Interviewer: The target is an HTH LytTR-type domain-containing protein from Eubacteriales: MKVKISYIEPEKTERAELYVVRGHQSLETLVQVIEKESYKEKVLYVTDKDEKYQISCTHIFFIESIGEKILVHTEKKVFQCKKRLYELEKELPEYFSRISKSVILNLRQVEYYRPQLNGIMKANLYNREEVYISRKYLREIRSKIGG

The starting minibinder is: MKYNFGPGIVYLGEIPYSYSGEPLSETRVSFAVHLNDDFSATVYFDLDENDEIDQVEVDIRRADGTRADEDEVDLYKNSAFRAARRAFLAIKAQ

The two are predicted to dock like this:
Amino acid sequence: MKVKISYIEPEKTERAELYVVRGHQSLETLVQVIEKESYKEKVLYVTDKDEKYQISCTHIFFIESIGEKILVHTEKKVFQCKKRLYELEKELPEYFSRISKSVILNLRQVEYYRPQLNGIMKANLYNREEVYISRKYLREIRSKIGG
Amino acid sequence: MKYNFGPGIVYLGEIPYSYSGEPLSETRVSFAVHLNDDFSATVYFDLDENDEIDQVEVDIRRADGTRADEDEVDLYKNSAFRAARRAFLAIKAQ
């Protein structure tokens, strides 16, 4: 598909026009990417020892609740977040999923999944961490990963 | 089993977890993990021929010795597993 870029004045509303043949494959998905702005980098505001940071959601491996704390795991550091898991679940990009009562997982950070004997699944992450997907959440995860 | 499983402490972020490990056989080890004042865990690892974790079982118990209910297990299982795994990996690196 060819793309033409035309610049408008800053005060005007940006728009997209698609010229496609009838039955263009995955058109609905393309429209949703544009309308939801899924190509934009999403960020999360986090803290470490009273310092505030803005991190890209793509750098997050998983988020967990331990006690009253919400821990945000990245490659090099574990940050804290003041929002609760249920709030984060609504705000995070679509590639995040709740996998247990205490964990939200970035599905794009999973290298592979391994079934376990008791009907749960283990996710192996690119940072070599491993987390469990509880039975309650497994059905939703399977639909997202094609399994 | 050739490793020293003695008691120790591991960290998940800044949160400490005390543990005590025990080899049960050549291919199975257990870790007792203190979660908080109200809960503890026993984590079992079945190992493959390279001493890598193959299967995991987590048993969460209340301080009074009774078993945790399904929601309590779901709340603590990941942290119990991750603490025990970090301890085992640290032990193997000695």

Designer: Every structure and binding outcome here comes from computation, not experiment.

Interviewer: In Q55I/L75Q, the binder's strand residue Q55 starts out hydrogen-bonded to the backbone of target L117, and its helix residue L75 bonds through its own backbone to target S102. True or false: this design would outperform the start.

Designer: True, as predicted, and it becomes the reference. I55 only grazes target L117, while Q75 keeps the backbone bond and adds contact with target K101. That may help, though the edits come together.

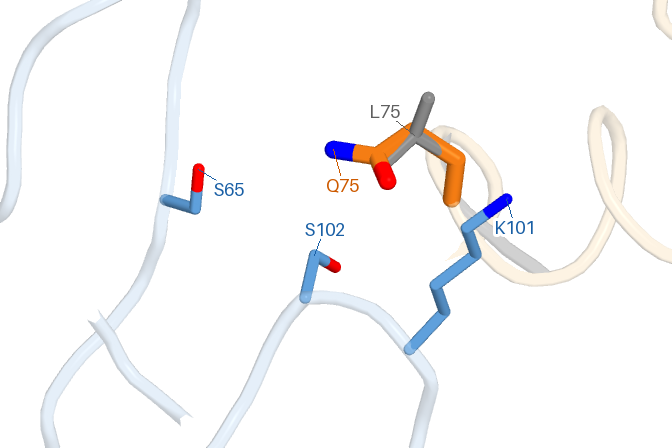
L75Q, with the old side chain gray, the new one orange, and target S65, K101 and S102 blue. Dashes in these pictures mark polar contacts in a single prediction; the discussion ignores those that don't recur across predictions.

Interviewer: Binder strand residues Y17 and V56 respectively brush target I66 and rest against target Y132. Would Y17A/V56W hold more firmly?

Designer: No, far less firmly in the model. W56 hydrogen-bonds to target Y132, but A17 has no steady partner, and contacts with target I66 and V131 disappear elsewhere. Tryptophan may crowd the interface, or losing tyrosine may unsettle its strand.

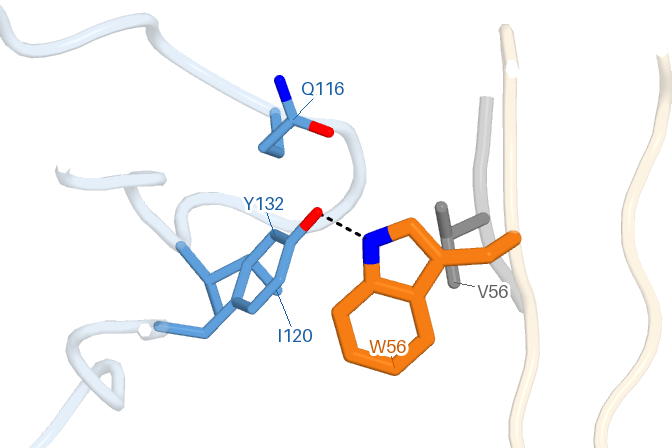
V56W beside target Q116, I120 and Y132.

Interviewer: Binder S25 has no steady target contact, and Q75 lies against target K101. Would S25G/Q75R be preferred?

Designer: No, the reference is predicted to bind far better. R75 keeps the backbone bond but leaves target K101, and the binder shifts position. Repulsion between positive charges is plausible, as is glycine loosening a strand.

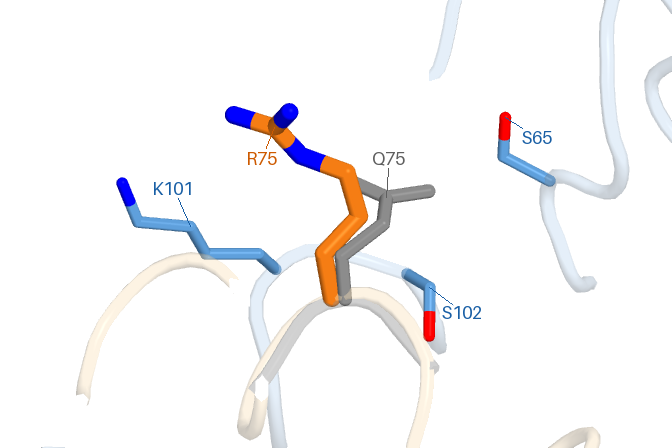
Q75R near target S65, K101 and S102.

Interviewer: V56A shrinks the valine touching target Y132. Gain, loss or neutral?

Designer: A predicted gain, and the new reference. A56 still touches target Y132, and the backbones of binder A56 and D54 now hydrogen-bond to target Q116. D54 also forms a salt bridge with target R114. A smaller side chain probably lets the strand settle closer, which also fits the tryptophan result.

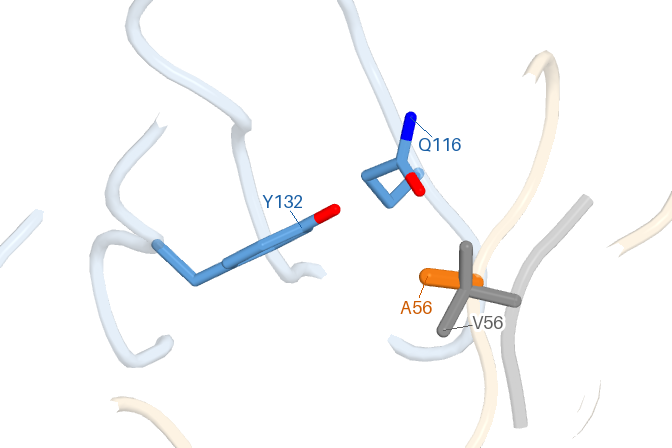
V56A with target Q116 and Y132.

Interviewer: Binder E57 touches target L117, while R85, on the helix, bridges to target E130 and bonds to the backbone of target R128. True or false: E57A/R85N would outperform the reference.

Designer: False, it is predicted to underperform by a wide margin. Both new residues merely skim the target, and the arginine's bonds vanish. Shorter side chains probably cannot reach, though either edit could dominate.

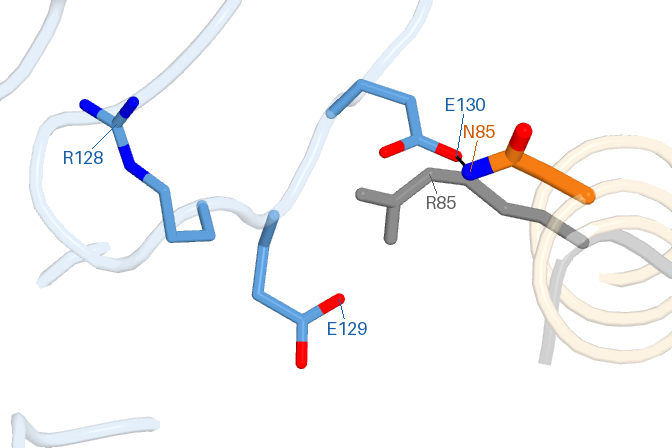
R85N facing target R128, E129 and E130.

Interviewer: On the binder helix, N78 nestles against target V103 and Y132, bonding to the latter's backbone, and F81 touches the same tyrosine. Would N78H/F81Y grip more firmly?

Designer: No, the expected grip is far weaker. The binder cannot be placed reliably, so there are no new contacts to interpret. Either larger side chain might overfill a snug site.

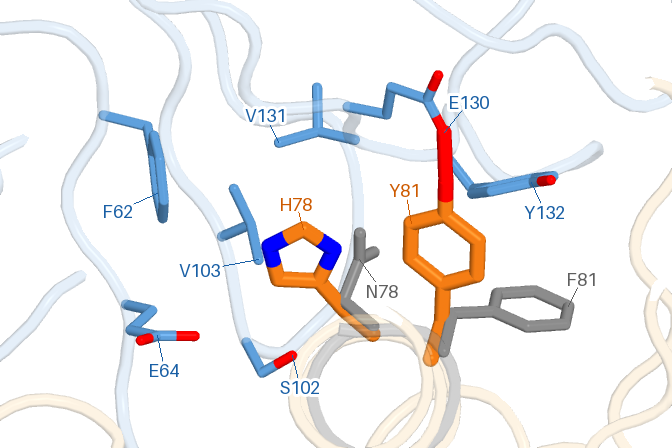
N78H/F81Y among target residues including V103, V131 and Y132.

Interviewer: Q75A/R85K alters the binder's partners for target K101 and S102, and for target R128 and E130. Would it be preferred?

Designer: No, the reference binds better in the prediction. A75 keeps its contacts, and K85 keeps the salt bridge but loses the bond to target R128. Charge alone may not replace arginine's branched hydrogen-bonding tip, although the alanine could also contribute.

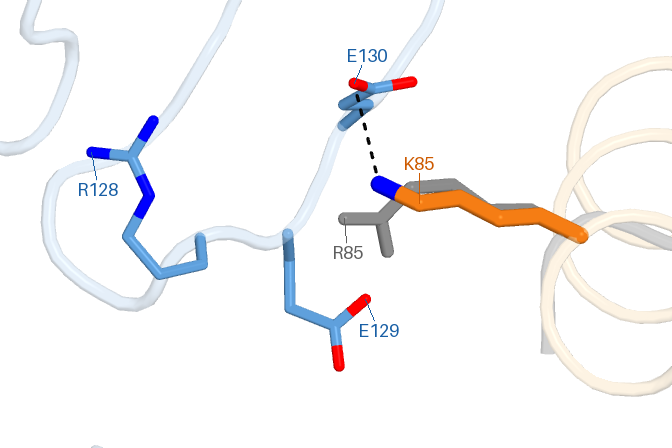
R85K beside target R128, E129 and E130.

Interviewer: I55Q restores glutamine where isoleucine touches target Q116 and L117. Gain, loss or neutral?

Designer: Neutral in the model, so I55 stays. Hydrogen bonds to target L117 and N118 appear, perhaps offset by contacts lost at binder E57 and K77. The tie hints that L75Q drove the earlier gain, though position 56 has since changed.

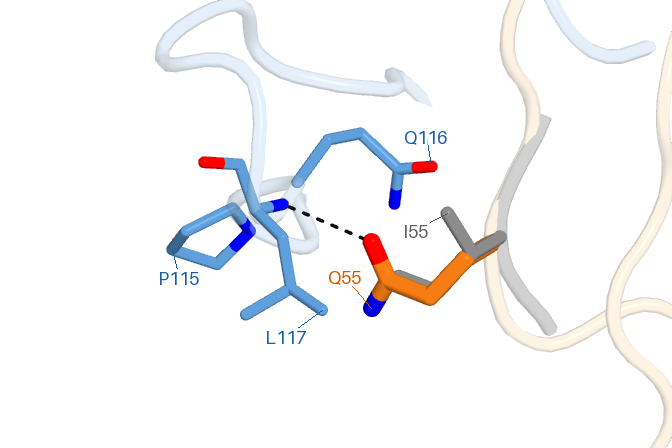
I55Q alongside target P115, Q116 and L117.

Interviewer: Binder D54 pairs with target R114 and bonds through its backbone to target Q116. True or false: D54E would beat the reference.

Designer: False, it is expected to bind worse. E54 loses both interactions despite keeping the charge. Its extra carbon may spoil the local geometry.

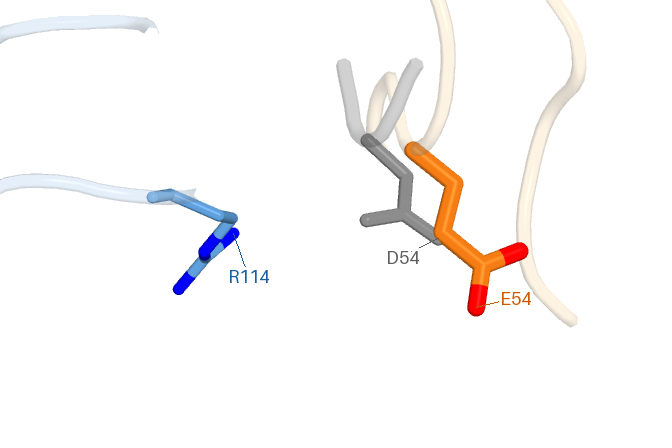
D54E near target R114.

Interviewer: Binder Q75 meets target K101 and S102. Would Q75E hold more firmly?

Designer: No, about as firmly as before, by prediction. The contacts are unchanged, and no salt bridge forms with the lysine, so the charge seems to add little.

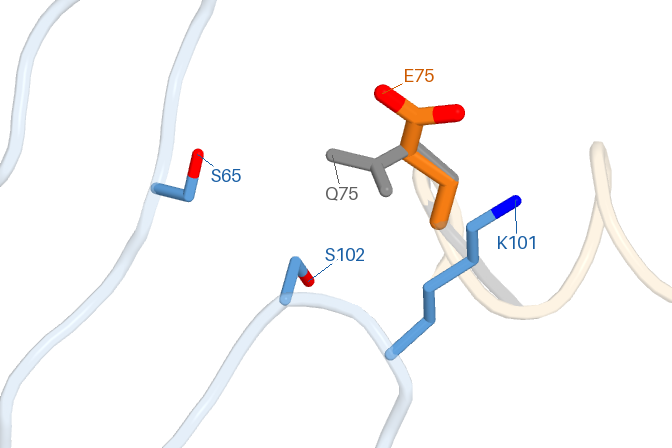
Q75E with target S65, K101 and S102.

Interviewer: The binder's helix residue D74 sits against target S100 and K101, hydrogen-bonding to that lysine's backbone and to target S134. Would D74S be preferred?

Designer: No, the computed result strongly favors the reference. S74 bonds to target S100 and K101 but loses S134, and the binder strand loses contacts with target Q116 and L117. Aspartate probably positions the binder by spanning two target loops.

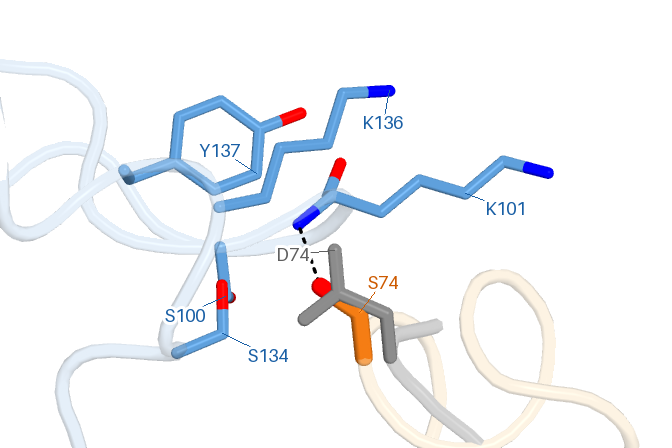
D74S among target S100, K101, S134, K136 and Y137.

Interviewer: Binder loop residue E14 lies near the like-charged target D48, while helix residue K77 touches target I120 and bonds to target S134. Is E14D/K77M a gain, a loss or neutral?

Designer: A modelled gain, and both edits join the reference. D14 forms a salt bridge with target K69, and M77 lies against target Y132 and S134. Binder I15, D74 and N78 also gain contacts. Better charge pairing and methionine's flexible nonpolar chain may both help.

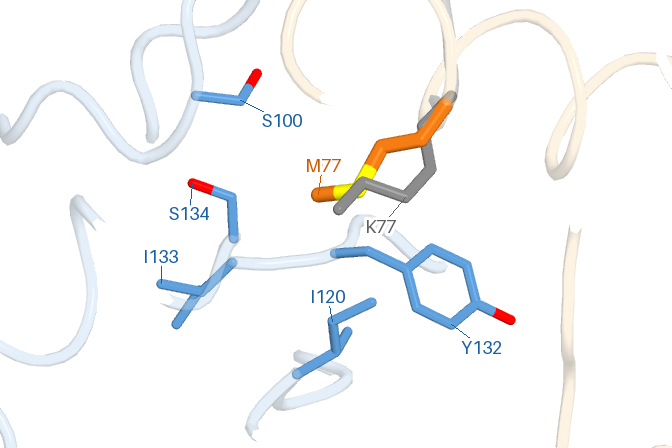
K77M near target I120, Y132 and S134.

Interviewer: D54Y replaces the aspartate linked to target R114 and Q116. True or false: it would outperform the reference.

Designer: False, the two are predicted to tie. Y54 loses the salt bridge but retains the backbone bond to target Q116. Since glutamate loses both and fares worse, the backbone bond seems more important.

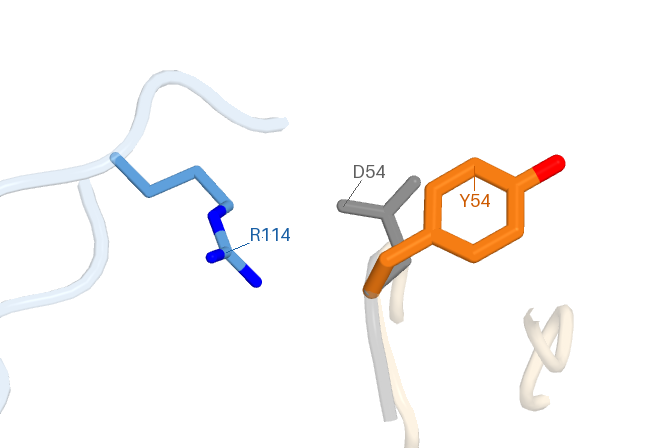
D54Y beside target R114.

Interviewer: Binder F81 touches target Y132, and R85 now engages target R128, E129 and E130. Would F81Q/R85Q hold more firmly?

Designer: No, much less firmly, by computation. Q81 still meets the tyrosine, but Q85 offers only a hydrogen bond to target E130, and strand contacts with target Q116 and L117 drop away. Losing the charge, the aromatic ring or both could be responsible.

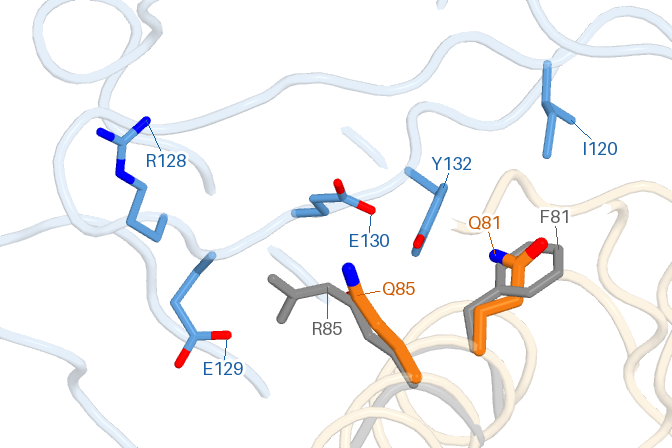
F81Q/R85Q facing target R128, E129, E130 and Y132.

Interviewer: Q75Y puts a ring where glutamine contacts target K101 and S102. Would it be preferred?

Designer: No, neither is predicted to bind better. Y75 adds a hydrogen bond to target S65, while binder N78 loses its bond to target S100. The changes may cancel.

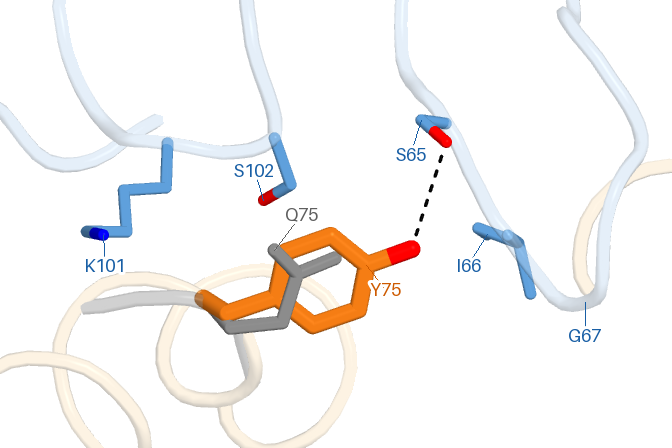
Q75Y near target S65, K101 and S102.

Interviewer: Binder helix residue R86 has a salt bridge with target E129. How would you label R86N?

Designer: Neutral for predicted binding. N86 makes no lasting contact, but binder R82 and R85 already pair with that glutamate, probably making this bridge dispensable.

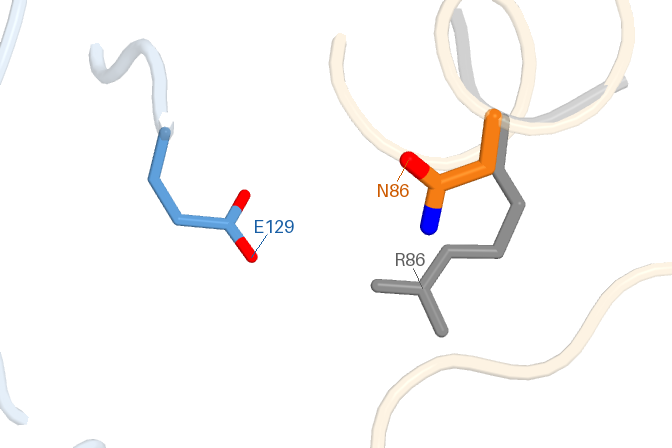
R86N beside target E129.

Interviewer: Binder E57 rests on target L117, and R85 bonds to target R128, E129 and E130. True or false: E57D/R85M would beat the reference.

Designer: False, it underperforms in the model. D57 adds a hydrogen bond to target N118, while M85 touches target E130 without any of arginine's polar bonds. Their loss is a likely cause, though neither edit is isolated.

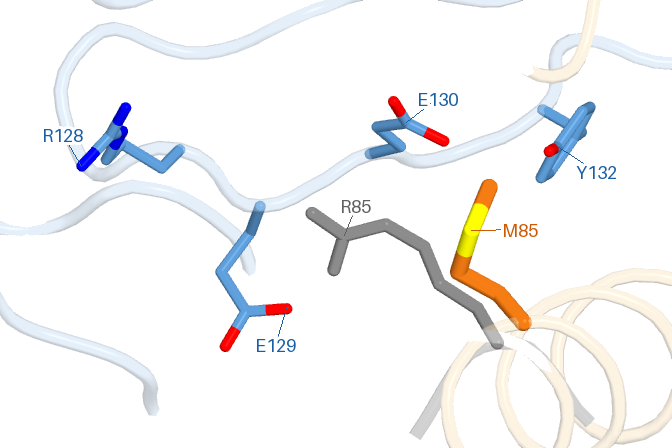
R85M with target R128, E129, E130 and Y132.

Interviewer: On the binder helix, E70 pairs with target R135, and M77 contacts target Y132 and S134. Would E70Q/M77E hold more firmly?

Designer: No, the predicted hold is weaker. Q70 loses the salt bridge, and E77 leaves the tyrosine, only brushing target I120 and S134. The missing charge pair could explain it, as could a carboxylate in a partly nonpolar site.

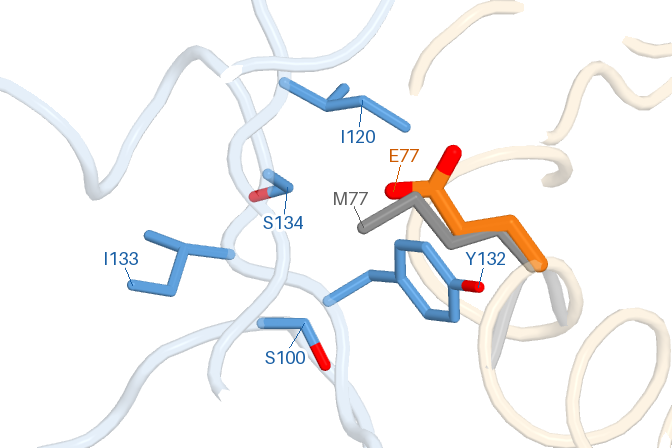
M77E near target I120, Y132 and S134.

Interviewer: Which design is best overall?

Designer: The one carrying E14D/Q55I/V56A/L75Q/K77M, which has a confidently modelled interface and is predicted to bind far better than the start: MKYNFGPGIVYLGDIPYSYSGEPLSETRVSFAVHLNDDFSATVYFDLDENDEIDIAEVDIRRADGTRADEDEVDQYMNSAFRAARRAFLAIKAQ

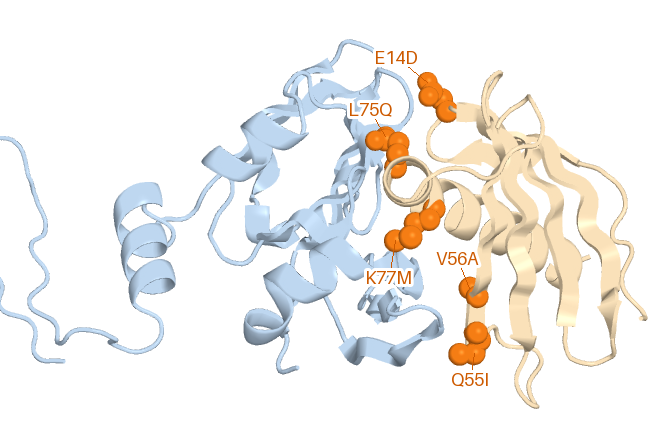
The final complex, with the target pale blue, the binder pale orange and side chains differing from the start as orange spheres.

Interviewer: What does this target want from a binder?

Designer: The predictions favor a helix and a strand meeting around target Y132. On the strand, they favor a small alanine at 56, with backbone bonds from 54 and 56 to target Q116. On the helix, the clearest preference is aspartate at 74, linking target K101 and S134.

Paired edits suggest keeping binder M77, N78 and F81 against target Y132, arginine at 85 for target R128 through E130, and acidic D14 and E70 opposite target K69 and R135. Binder R82 bridges to target E64 and E129, but is never varied. There is latitude for isoleucine or glutamine at 55, glutamine, glutamate or tyrosine at 75, tyrosine at 54 and asparagine at 86.

The predictions disfavor glutamate at 54 and serine at 74. Less certainly, because those edits come in pairs, they argue against bulk at 56 or 78, arginine at 75, glutamate at 77 and replacing the arginine at 85.